# Mutating a nanobody against a willow GDSL esterase/lipase

The target is a GDSL esterase/lipase from willow (Salix), possibly a single domain of it, and the binder is a nanobody directed at a largely helical site.

Target sequence: MHQICLPKLILLQQLLEEKVYTKQDLNSSIALVSLAGNDYTTYIQRNGKLQGLPAFTTSLISQLSASLKRIHGFGVRKIAVTTLQPLGCLPISTAFSSYENCSESWNAASRFHNQKLQQEIQRMNKESRDNIYETLDLYTAFMSKLSPAGNMKPSSFLMPCCVGMEGDYSCGNIDKNGAKKYVVCEKPELSIFWG

Starting nanobody: QVQLVESGGGLAQAGGSLRLSCAASGRTDDLGLMAWFRQPPGKEREFVAAGDEILGSTYYADSVKGRFTISRDNAKNTVYLQMNSLKPEDTAVYYCAASDDFYYNRVERYDYWGQGTQVTVSS

Here is the predicted structure of the unmutated complex.
Amino acid sequence: MHQICLPKLILLQQLLEEKVYTKQDLNSSIALVSLAGNDYTTYIQRNGKLQGLPAFTTSLISQLSASLKRIHGFGVRKIAVTTLQPLGCLPISTAFSSYENCSESWNAASRFHNQKLQQEIQRMNKESRDNIYETLDLYTAFMSKLSPAGNMKPSSFLMPCCVGMEGDYSCGNIDKNGAKKYVVCEKPELSIFWG
Amino acid sequence: QVQLVESGGGLAQAGGSLRLSCAASGRTDDLGLMAWFRQPPGKEREFVAAGDEILGSTYYADSVKGRFTISRDNAKNTVYLQMNSLKPEDTAVYYCAASDDFYYNRVERYDYWGQGTQVTVSS
């Protein structure tokens, strides 16, 4: 998933300056802002520590808040922001348990981010005296898919559809003879994760 | 350097209660995760409970959920393990541990350990 970045905001400003879109066009539009977990997976991969997490989360939400205000300032009147999905259930986290278990501590980190995000969205709406910003609860949506009976461990859905074969192969790898060294599941449309 | 000192172990009857304490001293301002492990006679050290002050989360081994409660007094840099409804299989040396890591139930991920306190539960 992609996160919002400054180049996209610069492009929107340039399109307005070139009169490709009017501010009235944007006022009738809804912006969808999707936060990918890439910043958090990078934090995990770089051996990020628990004590550093609150500052990391605060920085990300501060950058997001500033970007949302700029989008609104261009004339977009409604903005939907996704919450963070359960990081502990992503393949990067579950690979170490052979995709059997979610990491409870990384799911707690996701909820910490989502709590801070919700607080910031409420603060921004109160400041504007309008319900400009709202969250889309991606965390709950993922968890309901992973635990349809509520109490069941959802290990069958944690497995990515594309998995490297035995050894150190990954999805998409081929050997020097051109043979595929990965397996794709029978029904990709039913998998939560590609690989 | 961080030092961890456990106390509160002893002898209990099945169905009884004990409260363990772990006092942390030294450079404790970098430690967000504190945990209890135990080593039953003849077995490897196993996870019991952990408390994460940074995220405000608590974690429990399945065998102790509903019976044990971990808590922390940050003013005293002390973590507690309230053990209720004790069973003979709870007999072990209980160790306090601390780290700044996310992996709460892995022995090898903890930087600091206490000397342990014996808990014995008779039938």

Residues are numbered sequentially along each chain, without an antibody numbering scheme. One side of the target site presents Lys49, Leu50, Gln51, Leu53 and Pro54, and the other Glu104, Ser105, Trp106, Ala108, Ala109 and Phe112. All structures and effects described here come from computational prediction of the interface, and none is measured.

## Phe102→Ile

By the model's reckoning, the Phe102→Ile variant binds about as well as the running best, here the starting design. In CDR3, Phe102 lies against the target's Tyr43, Lys49, Leu50, Leu53 and Trp106. Isoleucine reaches only Ser105 and Trp106 but keeps the backbone hydrogen bond to Ser105. New contacts, including a hydrogen bond from binder Tyr103 to Trp106, may compensate. Phenylalanine stays.

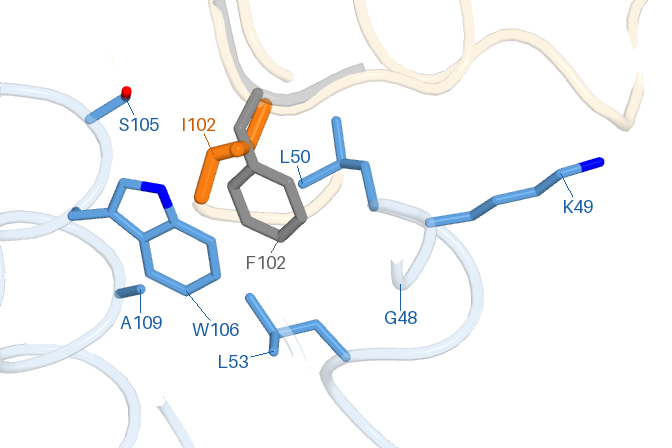
Phe102→Ile, with the old side chain in gray, the new in orange and target residues, including Leu50, Ser105 and Trp106, in blue. Each close-up shows one of several predicted models, with close polar atoms joined by dashes; the text follows the consensus of the predictions, so the two can differ.

## Phe102→Tyr

Comparing Phe102→Tyr with the running best gives the running best a large advantage in predicted binding. The variant cannot be placed reliably on the target. Its added hydroxyl may be costly to bury among the largely nonpolar groups around the ring.

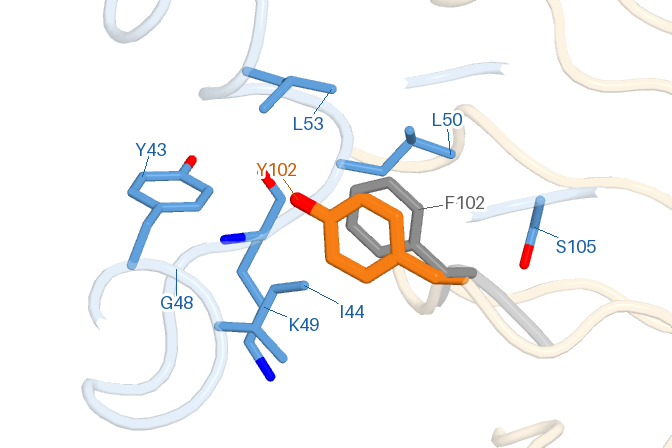
Phe102→Tyr with target Tyr43, Ile44, Leu50 and Leu53.

## Ile54→Gly and Asp101→Thr

If the binder undergoes Ile54→Gly and Asp101→Thr, its complex is expected to form far less readily. No dependable binding geometry emerges. Ile54 in CDR2 covers target Leu50, Gln51 and Pro54, whereas Asp101 in CDR3 only grazes Leu50. Losing the isoleucine side chain is the likelier cause, although neither mutation is tested alone.

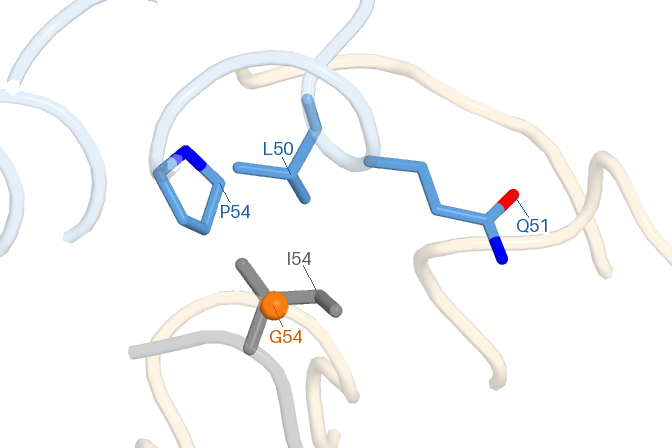
Ile54→Gly with target Leu50, Gln51 and Pro54.

## Leu33→Asp and Tyr104→Met

The variant carrying Leu33→Asp and Tyr104→Met is modelled as a much weaker binder than the running best, and its placement is uncertain. Leu33 in CDR1 sits at the edge of target Leu50, while Tyr104 in CDR3 rests on target Glu104 and Ser105. A charge beside the leucine, the altered CDR3 packing, or both could be responsible.

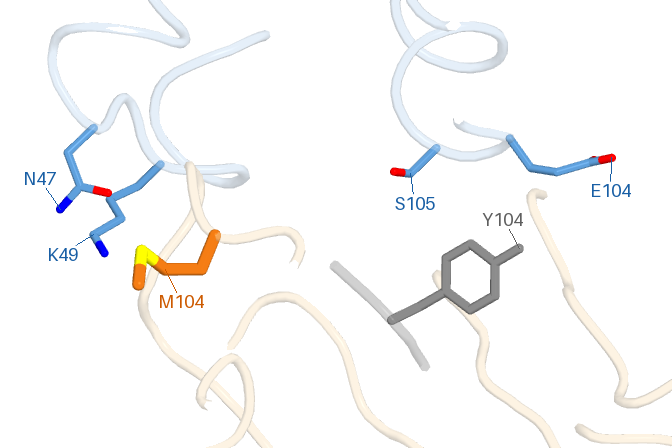
Tyr104→Met, with the variant laid onto the earlier design's pose, near target Glu104 and Ser105.

## Phe102→His

Between Phe102→His and the running best, predicted binding strongly favors the running best. Like the tyrosine variant, this one finds no convincing orientation. Since isoleucine is tolerated and both polar rings are not, the hollow beside target Leu50 and Leu53 appears to need hydrophobicity more than aromaticity.

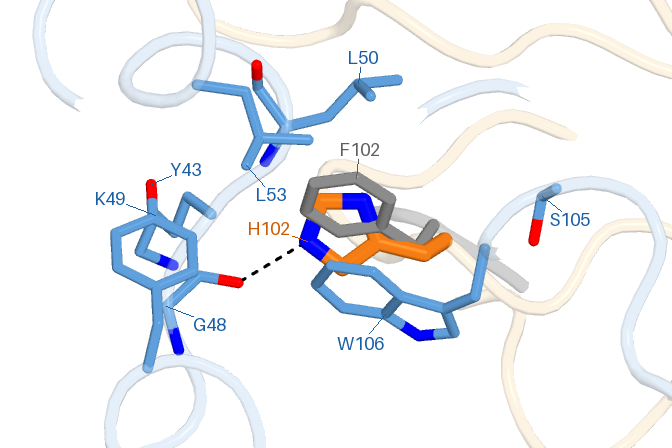
Phe102→His with target Tyr43, Leu50, Leu53 and Trp106.

## Gly32→Ser

With Gly32→Ser in CDR1, the complex is predicted to form more readily. Glycine only brushes target Leu50 and Gln51, while serine settles against Leu50. Binder Leu33 now packs there too, and binder Arg109 hydrogen-bonds to target Asn47. Serine may fill a small gap while restraining the loop. This variant becomes the running best, and the next variants are built on it.

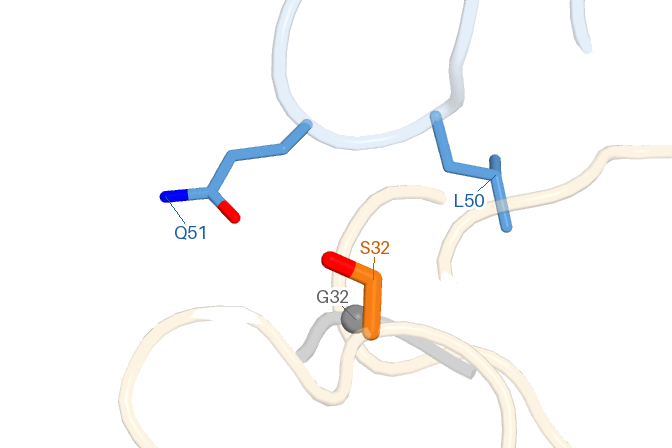
Gly32→Ser with target Leu50 and Gln51.

## Asp29→Ser and Leu55→Tyr

By the model's reckoning, Asp29→Ser with Leu55→Tyr gives a weaker binder than the running best. Position 29 in CDR1 has only glancing contact with target Gln51 either way. Leu55 in CDR2 occupies a nonpolar patch of target Leu50, Leu53, Ala108, Ala109 and Phe112, and tyrosine additionally reaches Pro54. However, the nanobody shifts, and despite new hydrogen bonds elsewhere, its Asp100 loses a backbone-to-backbone hydrogen bond with Leu50.

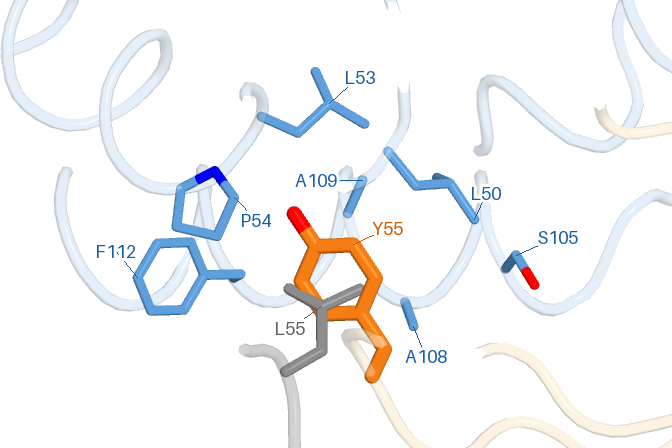
Leu55→Tyr with target Leu50, Leu53, Pro54 and Phe112.

## Leu55→Tyr

Set against Leu55→Tyr alone, the running best has a large advantage in computed binding. Tyrosine again covers the patch, and binder Asp52 and Ser57 gain hydrogen bonds. Yet the Asp100 backbone bond is again lost, as is the packing of binder Tyr59 against target Ser105. The bulkier ring may prevent the surrounding interface from seating properly.

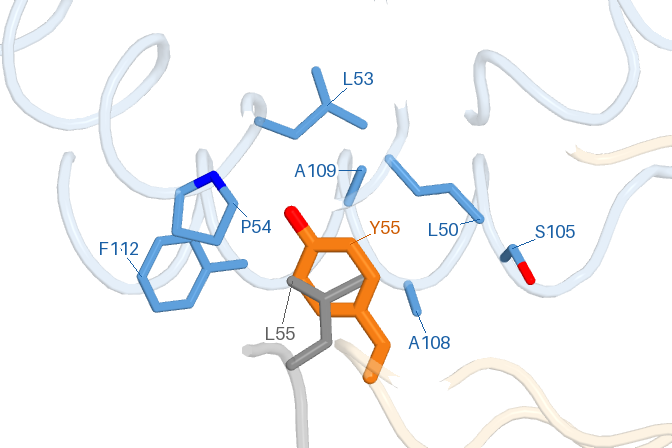
Leu55→Tyr with target Pro54, Ala108, Ala109 and Phe112.

## Leu55→Tyr and Phe102→Ile

If the binder undergoes both Leu55→Tyr and Phe102→Ile, its complex is expected to form about as readily as that of the running best. Both positions give up contact with target Leu53, and the Asp100 backbone bond survives. Isoleucine thus offsets the cost of tyrosine alone, perhaps because a smaller residue leaves room for a larger one on the same surface. The pair is not carried forward.

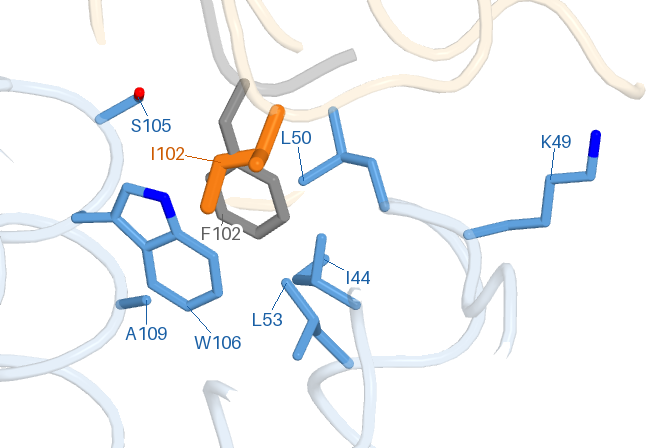
Phe102→Ile with target Leu50, Leu53, Ser105 and Trp106.

## Leu31→Val and Leu55→Tyr

The variant with Leu31→Val and Leu55→Tyr is predicted to bind more weakly than the running best. Leu31 in CDR1 has no persistent target contact, whereas the valine backbone hydrogen-bonds to target Gln51. Tyrosine keeps the partners of Leu55, but the nanobody moves and the Asp100 backbone bond breaks, again suggesting crowding when Phe102 is present.

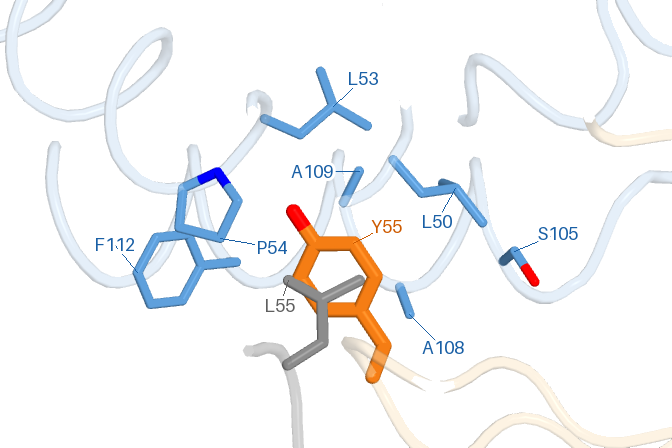
Leu55→Tyr with target Leu50, Leu53, Ala108 and Phe112.

## Tyr103→Asp and Arg109→Leu

Tyr103→Asp with Arg109→Leu roughly ties with the running best in predicted binding. In CDR3, Tyr103's packing against target Phe96 and Trp106 disappears, along with Arg109's hydrogen bond to target Asn47. In exchange, a positive charge near target Lys49 is removed, and binder Asp101 forms a salt bridge with that lysine. These effects may cancel, and neither mutation is kept.

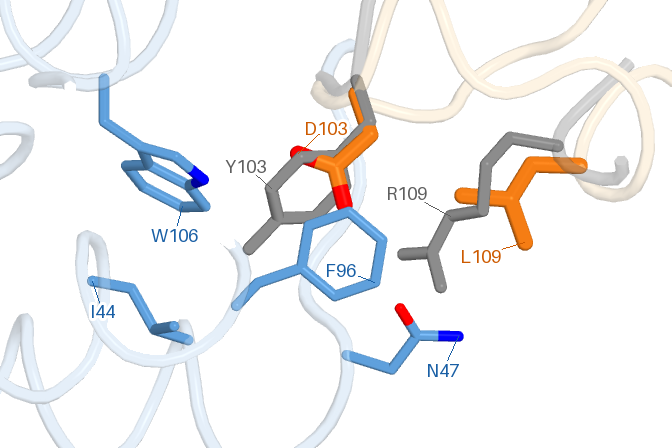
Tyr103→Asp and Arg109→Leu with target Ile44, Asn47, Phe96 and Trp106.

## Asp29→Ser

With Asp29→Ser alone, the complex is predicted to form about as readily as before. Either residue merely skims target Gln51, so the charge here seems to matter little. The running best is unchanged.

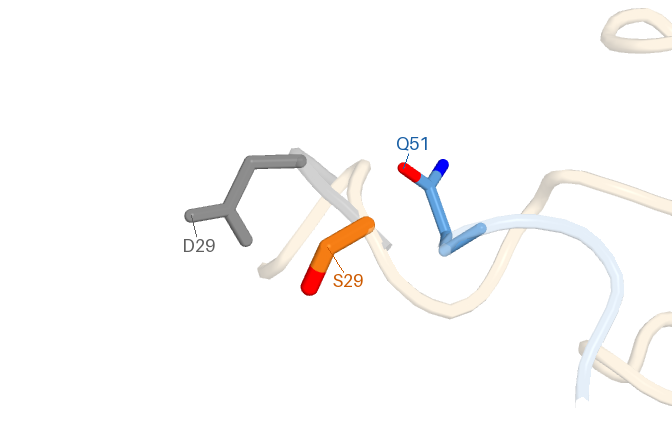
Asp29→Ser with target Gln51.

## Tyr104→Met

The model rates the Tyr104→Met variant a far weaker binder than the running best. Tyrosine lies against target Ser105, while methionine lies against Glu104. This modest change in contacts does not explain so large a loss.

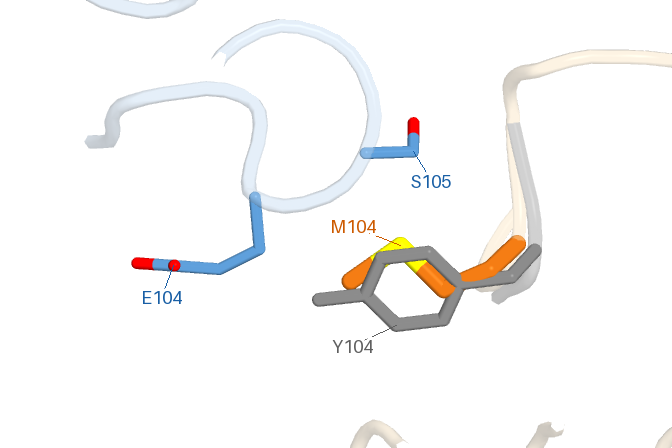
Tyr104→Met with target Glu104 and Ser105.

## Asp101→Tyr

For Asp101→Tyr versus the running best, the predicted binding advantage goes to the running best. Aspartate lightly contacts target Asn47, Lys49 and Leu50. Tyrosine packs against Asn47, while the neighboring binder residue Phe102 trades target Gly48 and Lys49 for Ile44. That disturbance, or the removal of a negative charge near Lys49, may account for the result.

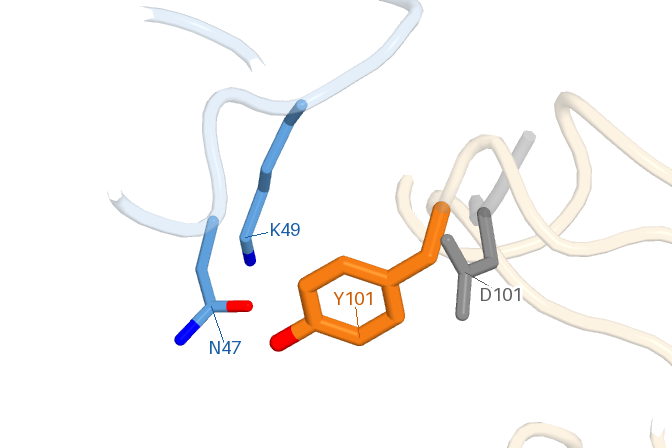
Asp101→Tyr with target Asn47 and Lys49.

## Ser57→Met and Tyr104→Pro

If the binder undergoes Ser57→Met and Tyr104→Pro, its complex is expected to form more readily. In CDR2, methionine packs against target Ala108, which serine scarcely reaches, plausibly extending the nonpolar contact made by Leu55. Proline retains little of tyrosine's contact with target Ser105, but may stiffen CDR3. Their contributions cannot be separated, and both enter the running best.

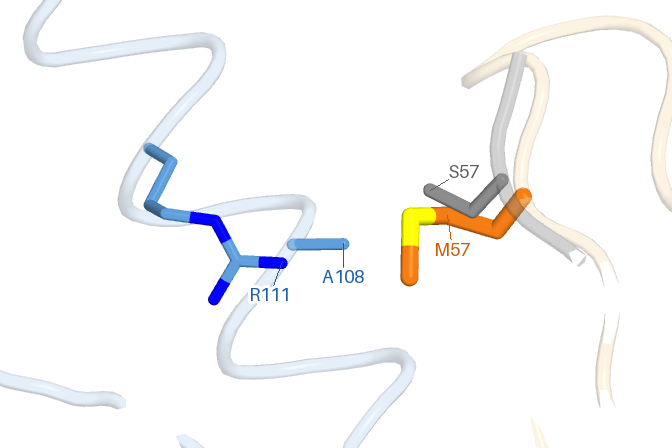
Ser57→Met with target Ala108 and Arg111.

## Gly32→Ser, Ser57→Met and Tyr104→Pro together

The best design overall carries these three mutations. Its interface is confidently modelled, and it is predicted to bind far better than the starting nanobody.

Final nanobody: QVQLVESGGGLAQAGGSLRLSCAASGRTDDLSLMAWFRQPPGKEREFVAAGDEILGMTYYADSVKGRFTISRDNAKNTVYLQMNSLKPEDTAVYYCAASDDFYPNRVERYDYWGQGTQVTVSS

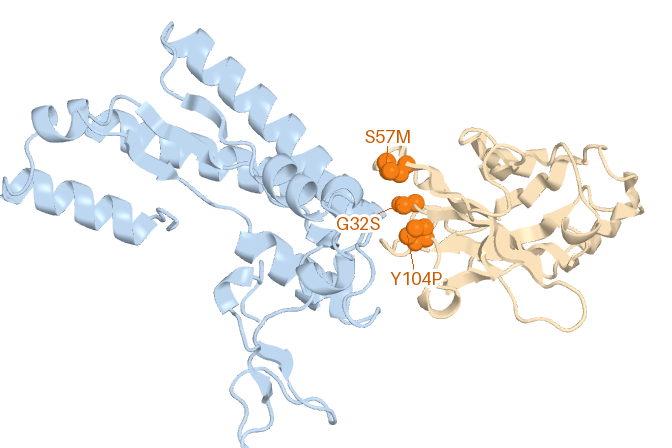
The final complex, with the target in pale blue, the binder in pale orange and the side chains from Gly32→Ser, Ser57→Met and Tyr104→Pro as orange spheres.

The predictions favor a binder that surrounds target Leu50 and its neighbors with nonpolar side chains: isoleucine at 54, leucine at 55, and phenylalanine or isoleucine at 102. Hydrogen bonds border this core, running from binder Asp100 to the target backbone at Leu50 and Gln51, and from the backbone of position 102 to target Ser105. Serine suits position 32, where it meets Leu50 and, in the final design, hydrogen-bonds to Gln51. Methionine at 57 and proline at 104 are favored as a pair.

The predictions disfavor polar rings at binder position 102, tyrosine at 101, methionine at 104, and tyrosine at 55 unless isoleucine occupies 102. At this site, added contacts appear useful only when they leave the core packing and backbone hydrogen bonds intact.